The target is a Bet v1-like protein from leotiomyceta: MPDITTDVTRIIDAPIGQVWGIVTSFGAEILWFPKCVSSSLEGYGPGSVRTILWESNQWVNEVREVMLFCDPVKHHLRFQVHNKDVGETEGGIFSNIVLEDIDGKSTKFRWYGESNPLEDPVLRASLLTYVENMYADCAEAIGQKLSRK

The starting binder is a nanobody, numbered sequentially along its chain: QVQLQESGGGLVQPGSSLRLSCAASGFDFDKDYMHWVRQAPGKGPEWVSIIIGDGNRTNYATSVKGRFSISRDNPSKTLYLQMNSLRPEDSAVYYCARYEFKGGYFSGGYGKAYRGQGTQVTVSS

A model of the two together, with the target as the first chain:
């Protein structure tokens, strides 16, 4: 089984239902995901596949992600990440977004990834830093969009 | 073409401080993540620290966390490593490094590594 290789938690000053609506809206990432240039969706709900393109950068331009499950009672969204140019990763790469309500006003936003650890320490440090930055930026962007008076 | 030039190394006593610099050109320094890597004689390369393009997030190897501080000055295209409380085990050639890779952030894909010539840091008791 893959290990937890990334794990970011932030507080978003917005009600959990609103945060949940944003993060589970596969195909609408251009509306909230920082640096997203386009996104598309094949299918709906579990089994659906989103394709996300970002602004050109040194890391990643495009991923395909398959929704594995979406549990609105536990506020747990799990999806598998595929990079078509690298092929299938042994053990798979999985992302999880888990939300917890804080007093009906704020949301504890946790985004963690499961994968085989990279052996190269420079690549491992690069992955960790990139993912921490991206997930933190996502949490900030969501909060900003939901706090617009 | 990517060019990186490290400076600021030297021979110091344990407990001393040093500040390393890295002059960068030939790429969009302001947007790129930058690294410090070190290599002691007879050992493989050891990752030391990383900083994101705008400088707002950093990370460190466990062996240097709390003692070393990475920073950057984007107008002058310069990367820094402030090394405090130096120990003999910090002795190494220090390289600033730029890694470029695509498709690999979850799977160990392909990339290019760029380093300068390095600067020697020797901590002797």
């Amino acid at each position: 089984m893959p290990d937890i290789t990334t794990d970011v938690t932030r507080i978003i000053d917005a009600p959990i239902g609103q945060v949940w609506g944003i993060v589970t809206s596969f195909g609408a990432e251009i509306l909230w995901f920082p640096k997203c240039v386009s996104s598309s969706l094949e299918g709906y709900g579990p089994g659906s596949v989103r394709t996300i393109l970002w602004e050109s950068n040194q890391w990643v331009n495009e991923v395909r992600e398959v929704m594995l499950f979406c549990d609105p009672v536990k506020h747990h969204l799990r999806f598998q990440v595929h990079n078509k140019d690298v092929g299938e990763t042994e053990g798979g790469i999985f992302s999880n977004i888990v939300l917890e309500d804080i007093d009906g006003k704020s949301t504890k936003f946790r985004w963690y990834g499961e994968s085989n650890p990279l052996e190269d320490p420079v690549l491992r440090a690069s992955l960790l830093t990139y993912v921490e930055n991206m997930y933190a930026d996502c949490a900030e962007a969501i909060g900003q969009k939901l706090s617009r008076k | 073409q990517v060019q990186l030039q490290e400076s600021g190394g030297g021979l110091v006593q344990p407990g001393s401080s040093l500040r390393l610099s890295c002059a960068a050109s030939g790429f969009d320094f302001d947007k790129d993540y930058m690294h410090w890597v070190r290599q002691a004689p007879g050992k493989g390369p050891e990752w030391v620290s990383i900083i994101i393009g705008d400088g707002n997030r950093t990370n460190y190897a466990t062996s240097v966390k709390g003692r070393f501080s990475i920073s950057r000055d984007n107008p002058s295209k310069t990367l820094y490593l402030q090394m405090n409380s130096l120990r003999p085990e910090d002795s190494a050639v220090y390289y600033c490094a730029r890694y470029e890779f695509k498709g690999g952030y979850f799977s160990g894909g392909y990339g290019k590594a760029y380093r300068g010539q390095g600067t020697q840091v020797t901590v002797s008791s």

All the structures and effects described here come from computation, and none has been measured in the laboratory.

Our first trial is I50H, in the binder's CDR2, and it is expected to hurt. The original isoleucine rests against S126 and T129 on a target helix. With histidine, the binder can no longer be placed reliably, so we can only infer that a polar ring is a poor substitute for a branched hydrocarbon here.

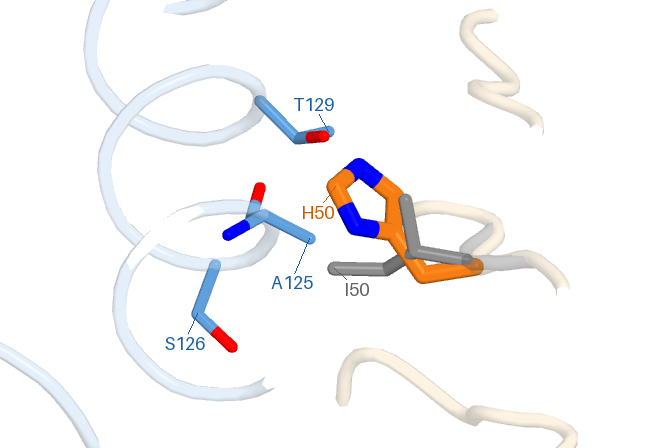
I50H is shown with the variant laid onto the earlier pose, the old side chain in gray, the new one in orange, and target residues A125, S126 and T129 in blue. Throughout, dashed lines are the polar contacts of just the one model drawn; the discussion ignores those that don't recur across predictions.

With Y33P, in CDR1, the modelled interaction gets weaker. The tyrosine lies against target W59, T129 and Y130, and its backbone hydrogen-bonds to target Q58. The variant has no dependable pose, but proline removes the aromatic ring and constrains the backbone, and either change could be responsible.

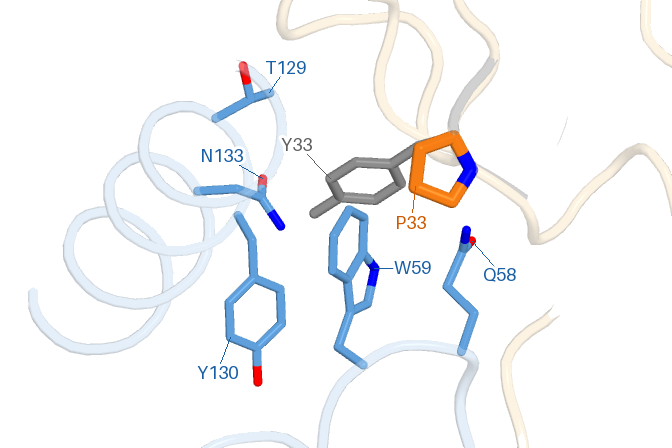
Y33P is overlaid on the earlier pose beside target Q58, W59, T129, Y130 and N133.

Nearby, K31H leaves computed binding about where it was. Lysine and histidine both merely graze target Q58, so there seems to be little to gain or lose. The parent sequence, meaning the best design so far, remains the starting one.

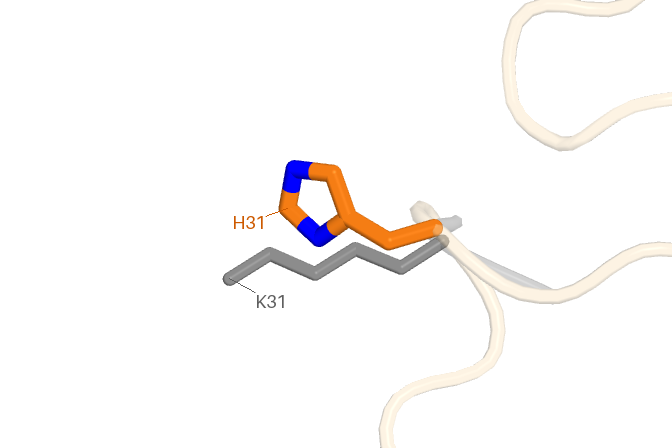
K31H appears with no target residue close enough to draw.

Moving to CDR3, we try K102M, and computed binding goes down. The lysine has no lasting contact with the target, yet with methionine the binder's placement becomes uncertain. The contacts do not explain this result.

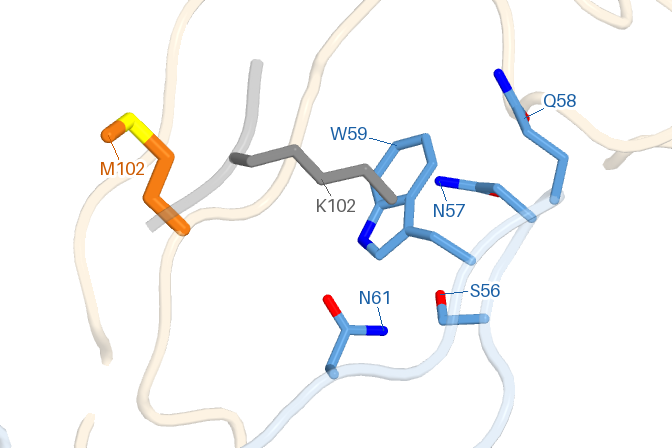
K102M is shown near target S56, N57, Q58, W59 and N61.

The next replacement, S107D in the same loop, is expected to make little difference. Serine brushes target V86 and I93, while aspartate brushes G87, T89 and I93. Neither short, polar side chain really engages this surface, and the parent sequence keeps its serine.

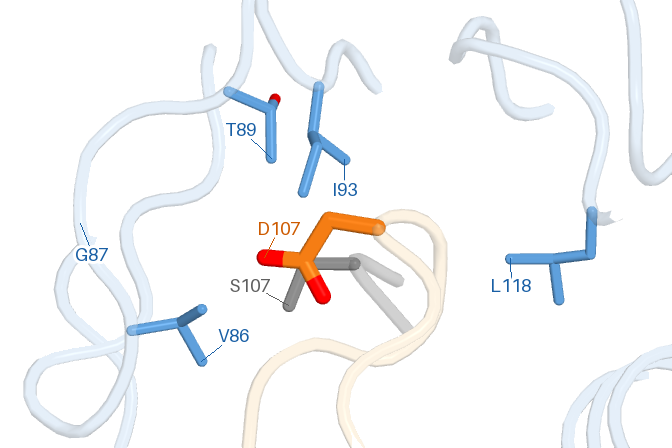
S107D is shown with target V86, G87, T89, I93 and L118.

Back in CDR2, I50M weakens the modelled interaction. Where isoleucine sat against target S126 and T129, methionine gives no trustworthy arrangement of the complex. Both residues are hydrophobic, which suggests that shape matters too: methionine is longer, unbranched and more flexible.

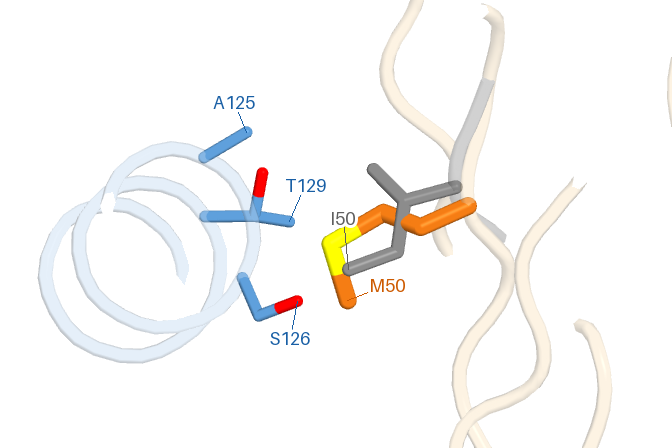
I50M is shown beside target A125, S126 and T129.

I50F puts an aromatic ring at that position, and it is also expected to hurt. Again the binder has no clear placement, so there are no new contacts to read. The ring may be too bulky for the space isoleucine occupies beside target S126 and T129.

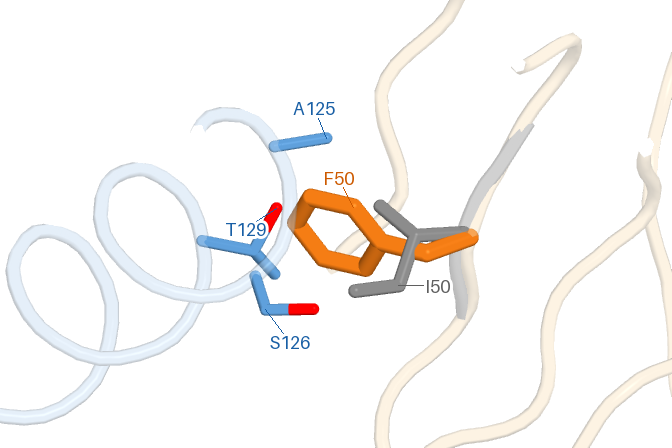
I50F is overlaid on the earlier pose next to target A125, S126 and T129.

In the K102Y trial, computed binding falls. As with methionine, replacing a lysine that has no steady partner on the target leaves the pose in doubt. Its charge or its influence on the loop might matter, but the contacts cannot tell us.

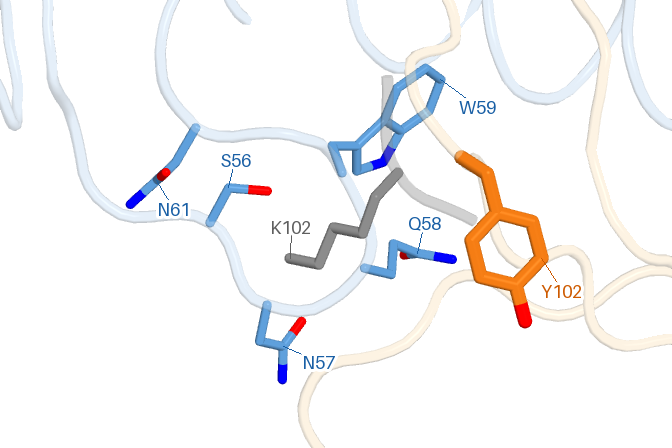
K102Y is shown near target S56, N57, Q58, W59 and N61.

Now take F106P, in CDR3: the modelled interaction gets much stronger. Phenylalanine lay against the target's strand residues V81 and I93, whereas proline sits against target W59 and the helix residues S126 and L127. Other contacts change with it. Binder R57 meets target E132, the backbone of binder Y99 hydrogen-bonds to target W59, and binder Y110 hydrogen-bonds to target D120, although binder H35 stops packing against target V122 and S126.

Proline offers a compact nonpolar surface and restricts the backbone, so it plausibly favors a loop shape that fits between the target's loop and helix. F106P is carried forward into the parent sequence.

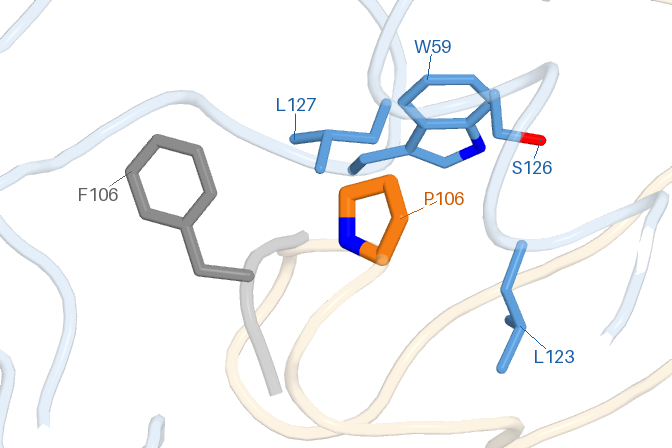
F106P is shown with the old binder laid onto the new pose, among target W59, L123, S126 and L127.

On this background, Y99E in CDR3 is expected to hurt. The tyrosine leaned on target V122, with backbone hydrogen bonds to target Q58 and W59. Glutamate instead hydrogen-bonds to target S126, and the binder shifts. CDR3 picks up contacts with target N57, V86 and Y130, but binder Y33 comes away from target W59 and T129, and binder R57 from target E132. A charged group probably suits the neighborhood of a valine less well than an aromatic ring does.

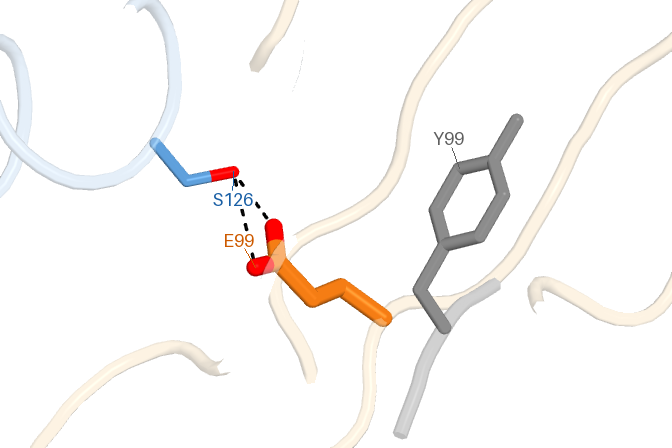
Y99E is shown by target S126, with the old binder laid onto the new pose.

With P106W, computed binding drops sharply. Tryptophan reaches target I93, L127 and V131, giving up proline's contacts with W59 and S126. Binder H35 settles back against target S126, but binder R57 leaves target E132, and the hydrogen bonds from binder N59 to target T129 and from the binder's Y99 backbone to target W59 disappear. Both aromatics seen here fare far worse than proline, suggesting that loop geometry counts for more than hydrophobic bulk.

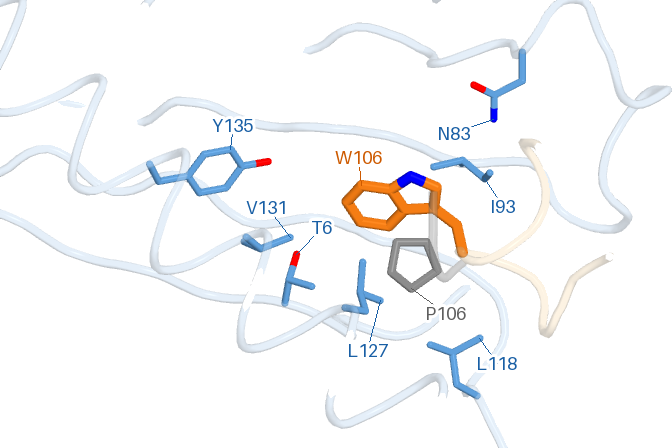
P106W is shown with the old binder laid onto the new pose, among target residues including I93, L118, L127 and V131.

Returning to CDR1, D32S makes the modelled interaction much weaker. Aspartate rested against target Q58, while the shorter serine finds no stable partner, and the pose shifts. Binder Y99 and Y105 gain contacts with target L123 and V81, respectively. However, binder P106 loses target S126, binder R57 loses target E132, and the backbone bond from binder Y99 to target W59 breaks. Contact with Q58 may help hold the binder in position.

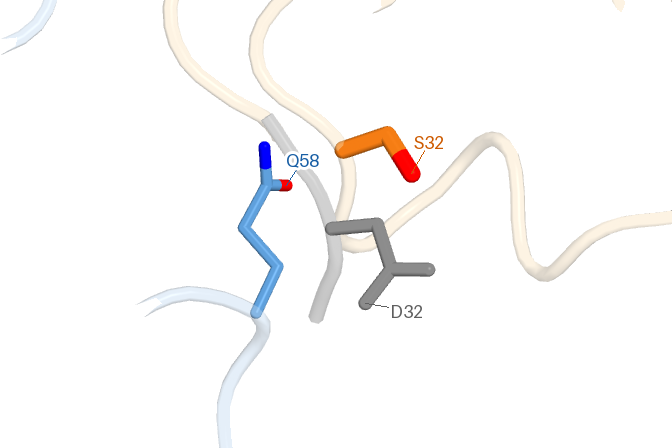
D32S is shown beside target Q58.

At the same position, D32Y is expected to help. Tyrosine keeps the contact with target Q58, and its broad ring may give the glutamine a better surface than aspartate does, whereas serine seems too short. The backbone bond from binder Y99 to target W59 is lost here too, so it appears dispensable. D32Y joins F106P in the parent sequence.

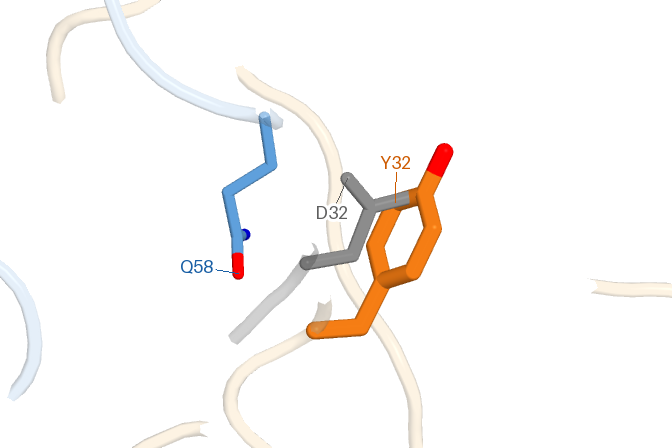
D32Y is shown beside target Q58.

We then try I50F on this updated parent sequence, and computed binding goes down a long way. Isoleucine fitted against target A125, S126 and T129. Phenylalanine touches target W59 instead, with the binder in a different pose. This supports the idea that the ring cannot be accommodated against the helix.

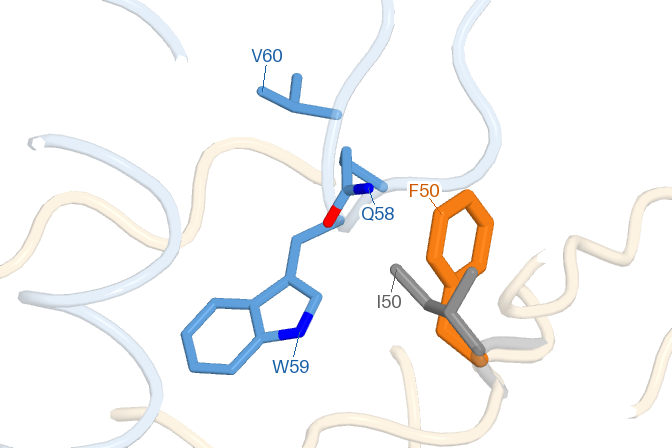
I50F is shown with the old binder laid onto the new pose, near target Q58, W59 and V60.

I50V shortens that side chain, and the modelled interaction gets weaker. Valine keeps the contact with target T129 but no longer reaches A125 or S126. It is branched like isoleucine and only one carbon smaller, so taken with the other replacements here, it points to a close requirement for both size and shape.

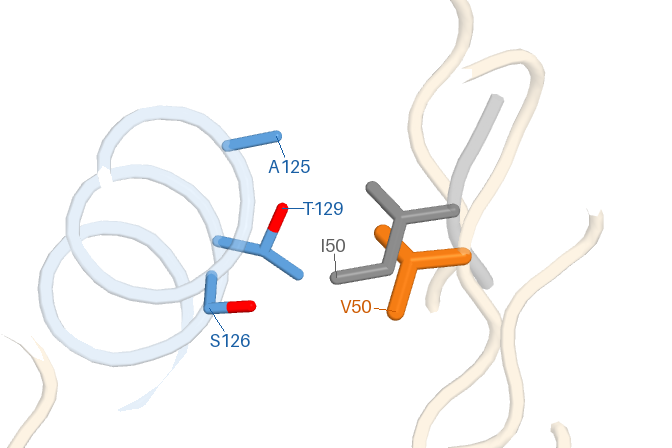
I50V is shown with target A125, S126 and T129.

In CDR3, G109Y is expected to hurt a great deal. Glycine and tyrosine both only skim target L123, and the losses appear elsewhere in the loop. Binder G104 loses its backbone hydrogen bond with target V60, binder Y105 leaves target Y130, and binder P106 leaves target W59. Glycine can adopt backbone angles that are difficult for other residues, and the loop may depend on that freedom.

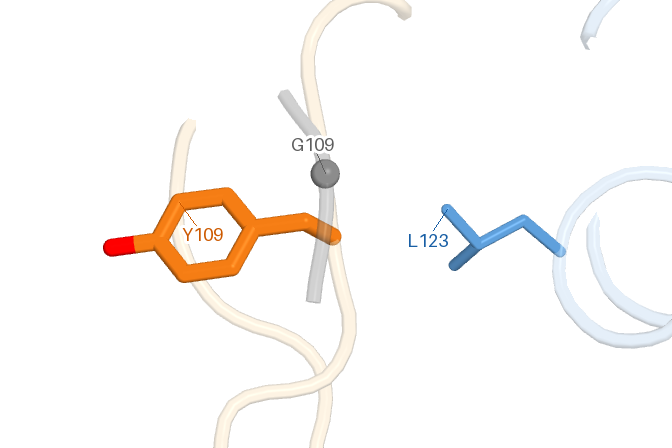
G109Y is shown near target L123.

With S107F, computed binding goes up. Serine made only glancing contact with target V86, I93 and L118, while phenylalanine nestles among T89, I93, S115, L118 and L127. The backbone of binder G103 also gains a hydrogen bond to target N83, though binder Y105 gives up target L127 and Y130. The ring likely fills a largely hydrophobic patch that serine and aspartate both left uncovered. S107F is added to the parent sequence.

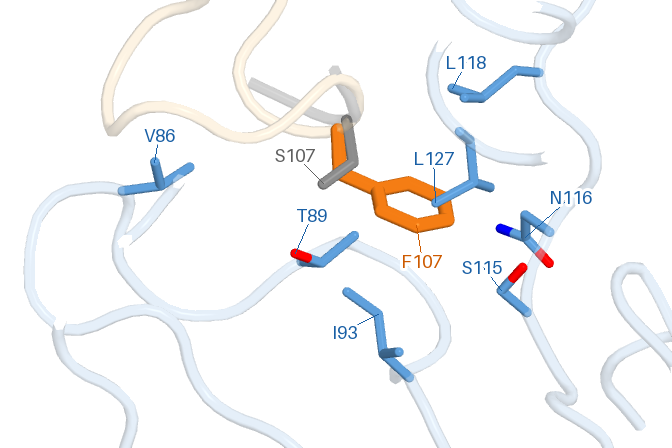
S107F is shown among target V86, T89, I93, S115, N116, L118 and L127.

In CDR2, R57K weakens the modelled interaction. Arginine lay against target N133 and hydrogen-bonded to it, despite the nearby positive charge of target R10. Lysine turns to target E132 and forms a salt bridge. Binder Y105 gains target V86, but binder F107 loses target T89, and the hydrogen bonds from binder N59 to target E132 and from binder G103 to target N83 are gone. The salt bridge apparently does not repay those losses, so arginine stays.

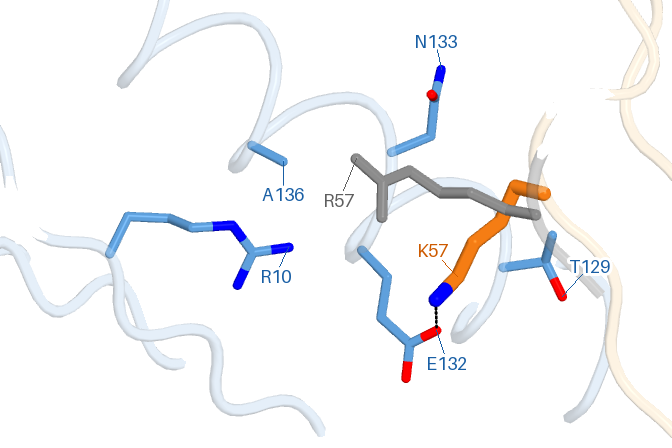
R57K is shown with target R10, T129, E132, N133 and A136.

The best design overall carries D32Y, F106P and S107F, and its predicted binding is far stronger than that of the start, with a confidently modelled interface. Its sequence is: QVQLQESGGGLVQPGSSLRLSCAASGFDFDKYYMHWVRQAPGKGPEWVSIIIGDGNRTNYATSVKGRFSISRDNPSKTLYLQMNSLRPEDSAVYYCARYEFKGGYPFGGYGKAYRGQGTQVTVSS

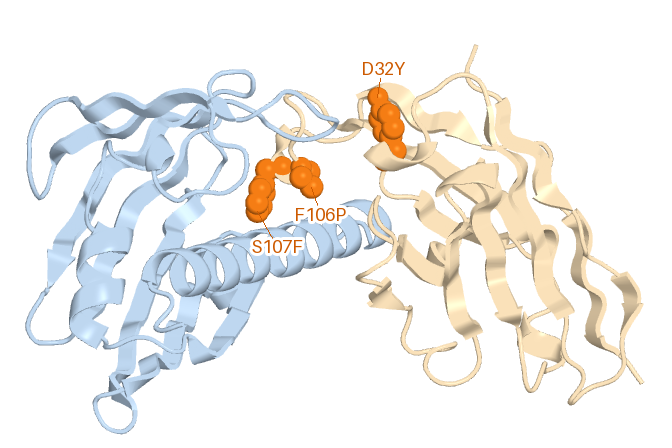
The whole final complex is shown with the target in pale blue, the binder in pale orange, and the side chains that differ from the start as orange spheres.

So what does this target want from a binder? Along the target helix that includes V122 to N133, the predictions favor closely fitted nonpolar and aromatic side chains: the binder's W47, Y99 and I50, where isoleucine outranks every alternative tried. Toward the far end of that stretch they favor polar partners, with binder R57 bonding to target N133 and binder N59 to target T129 and E132. Against the target loop bearing Q58 and W59, they favor tyrosines at binder positions 32 and 33.

In CDR3, the favored arrangement has binder F101 and a compact proline at 106 between target W59 and the helix, and an aromatic ring at 107 covering target I93, L118 and L127. Binder Y105 and Y110 extend the contact, while the backbones of binder G103 and G104 bond to target N83 and V60. The predictions argue against serine at binder position 32, proline at 33, glutamate at 99, lysine at 57 and large aromatics at 106. They also favor keeping binder K102 and G109, which hardly contact the target but lose computed binding with every replacement tried.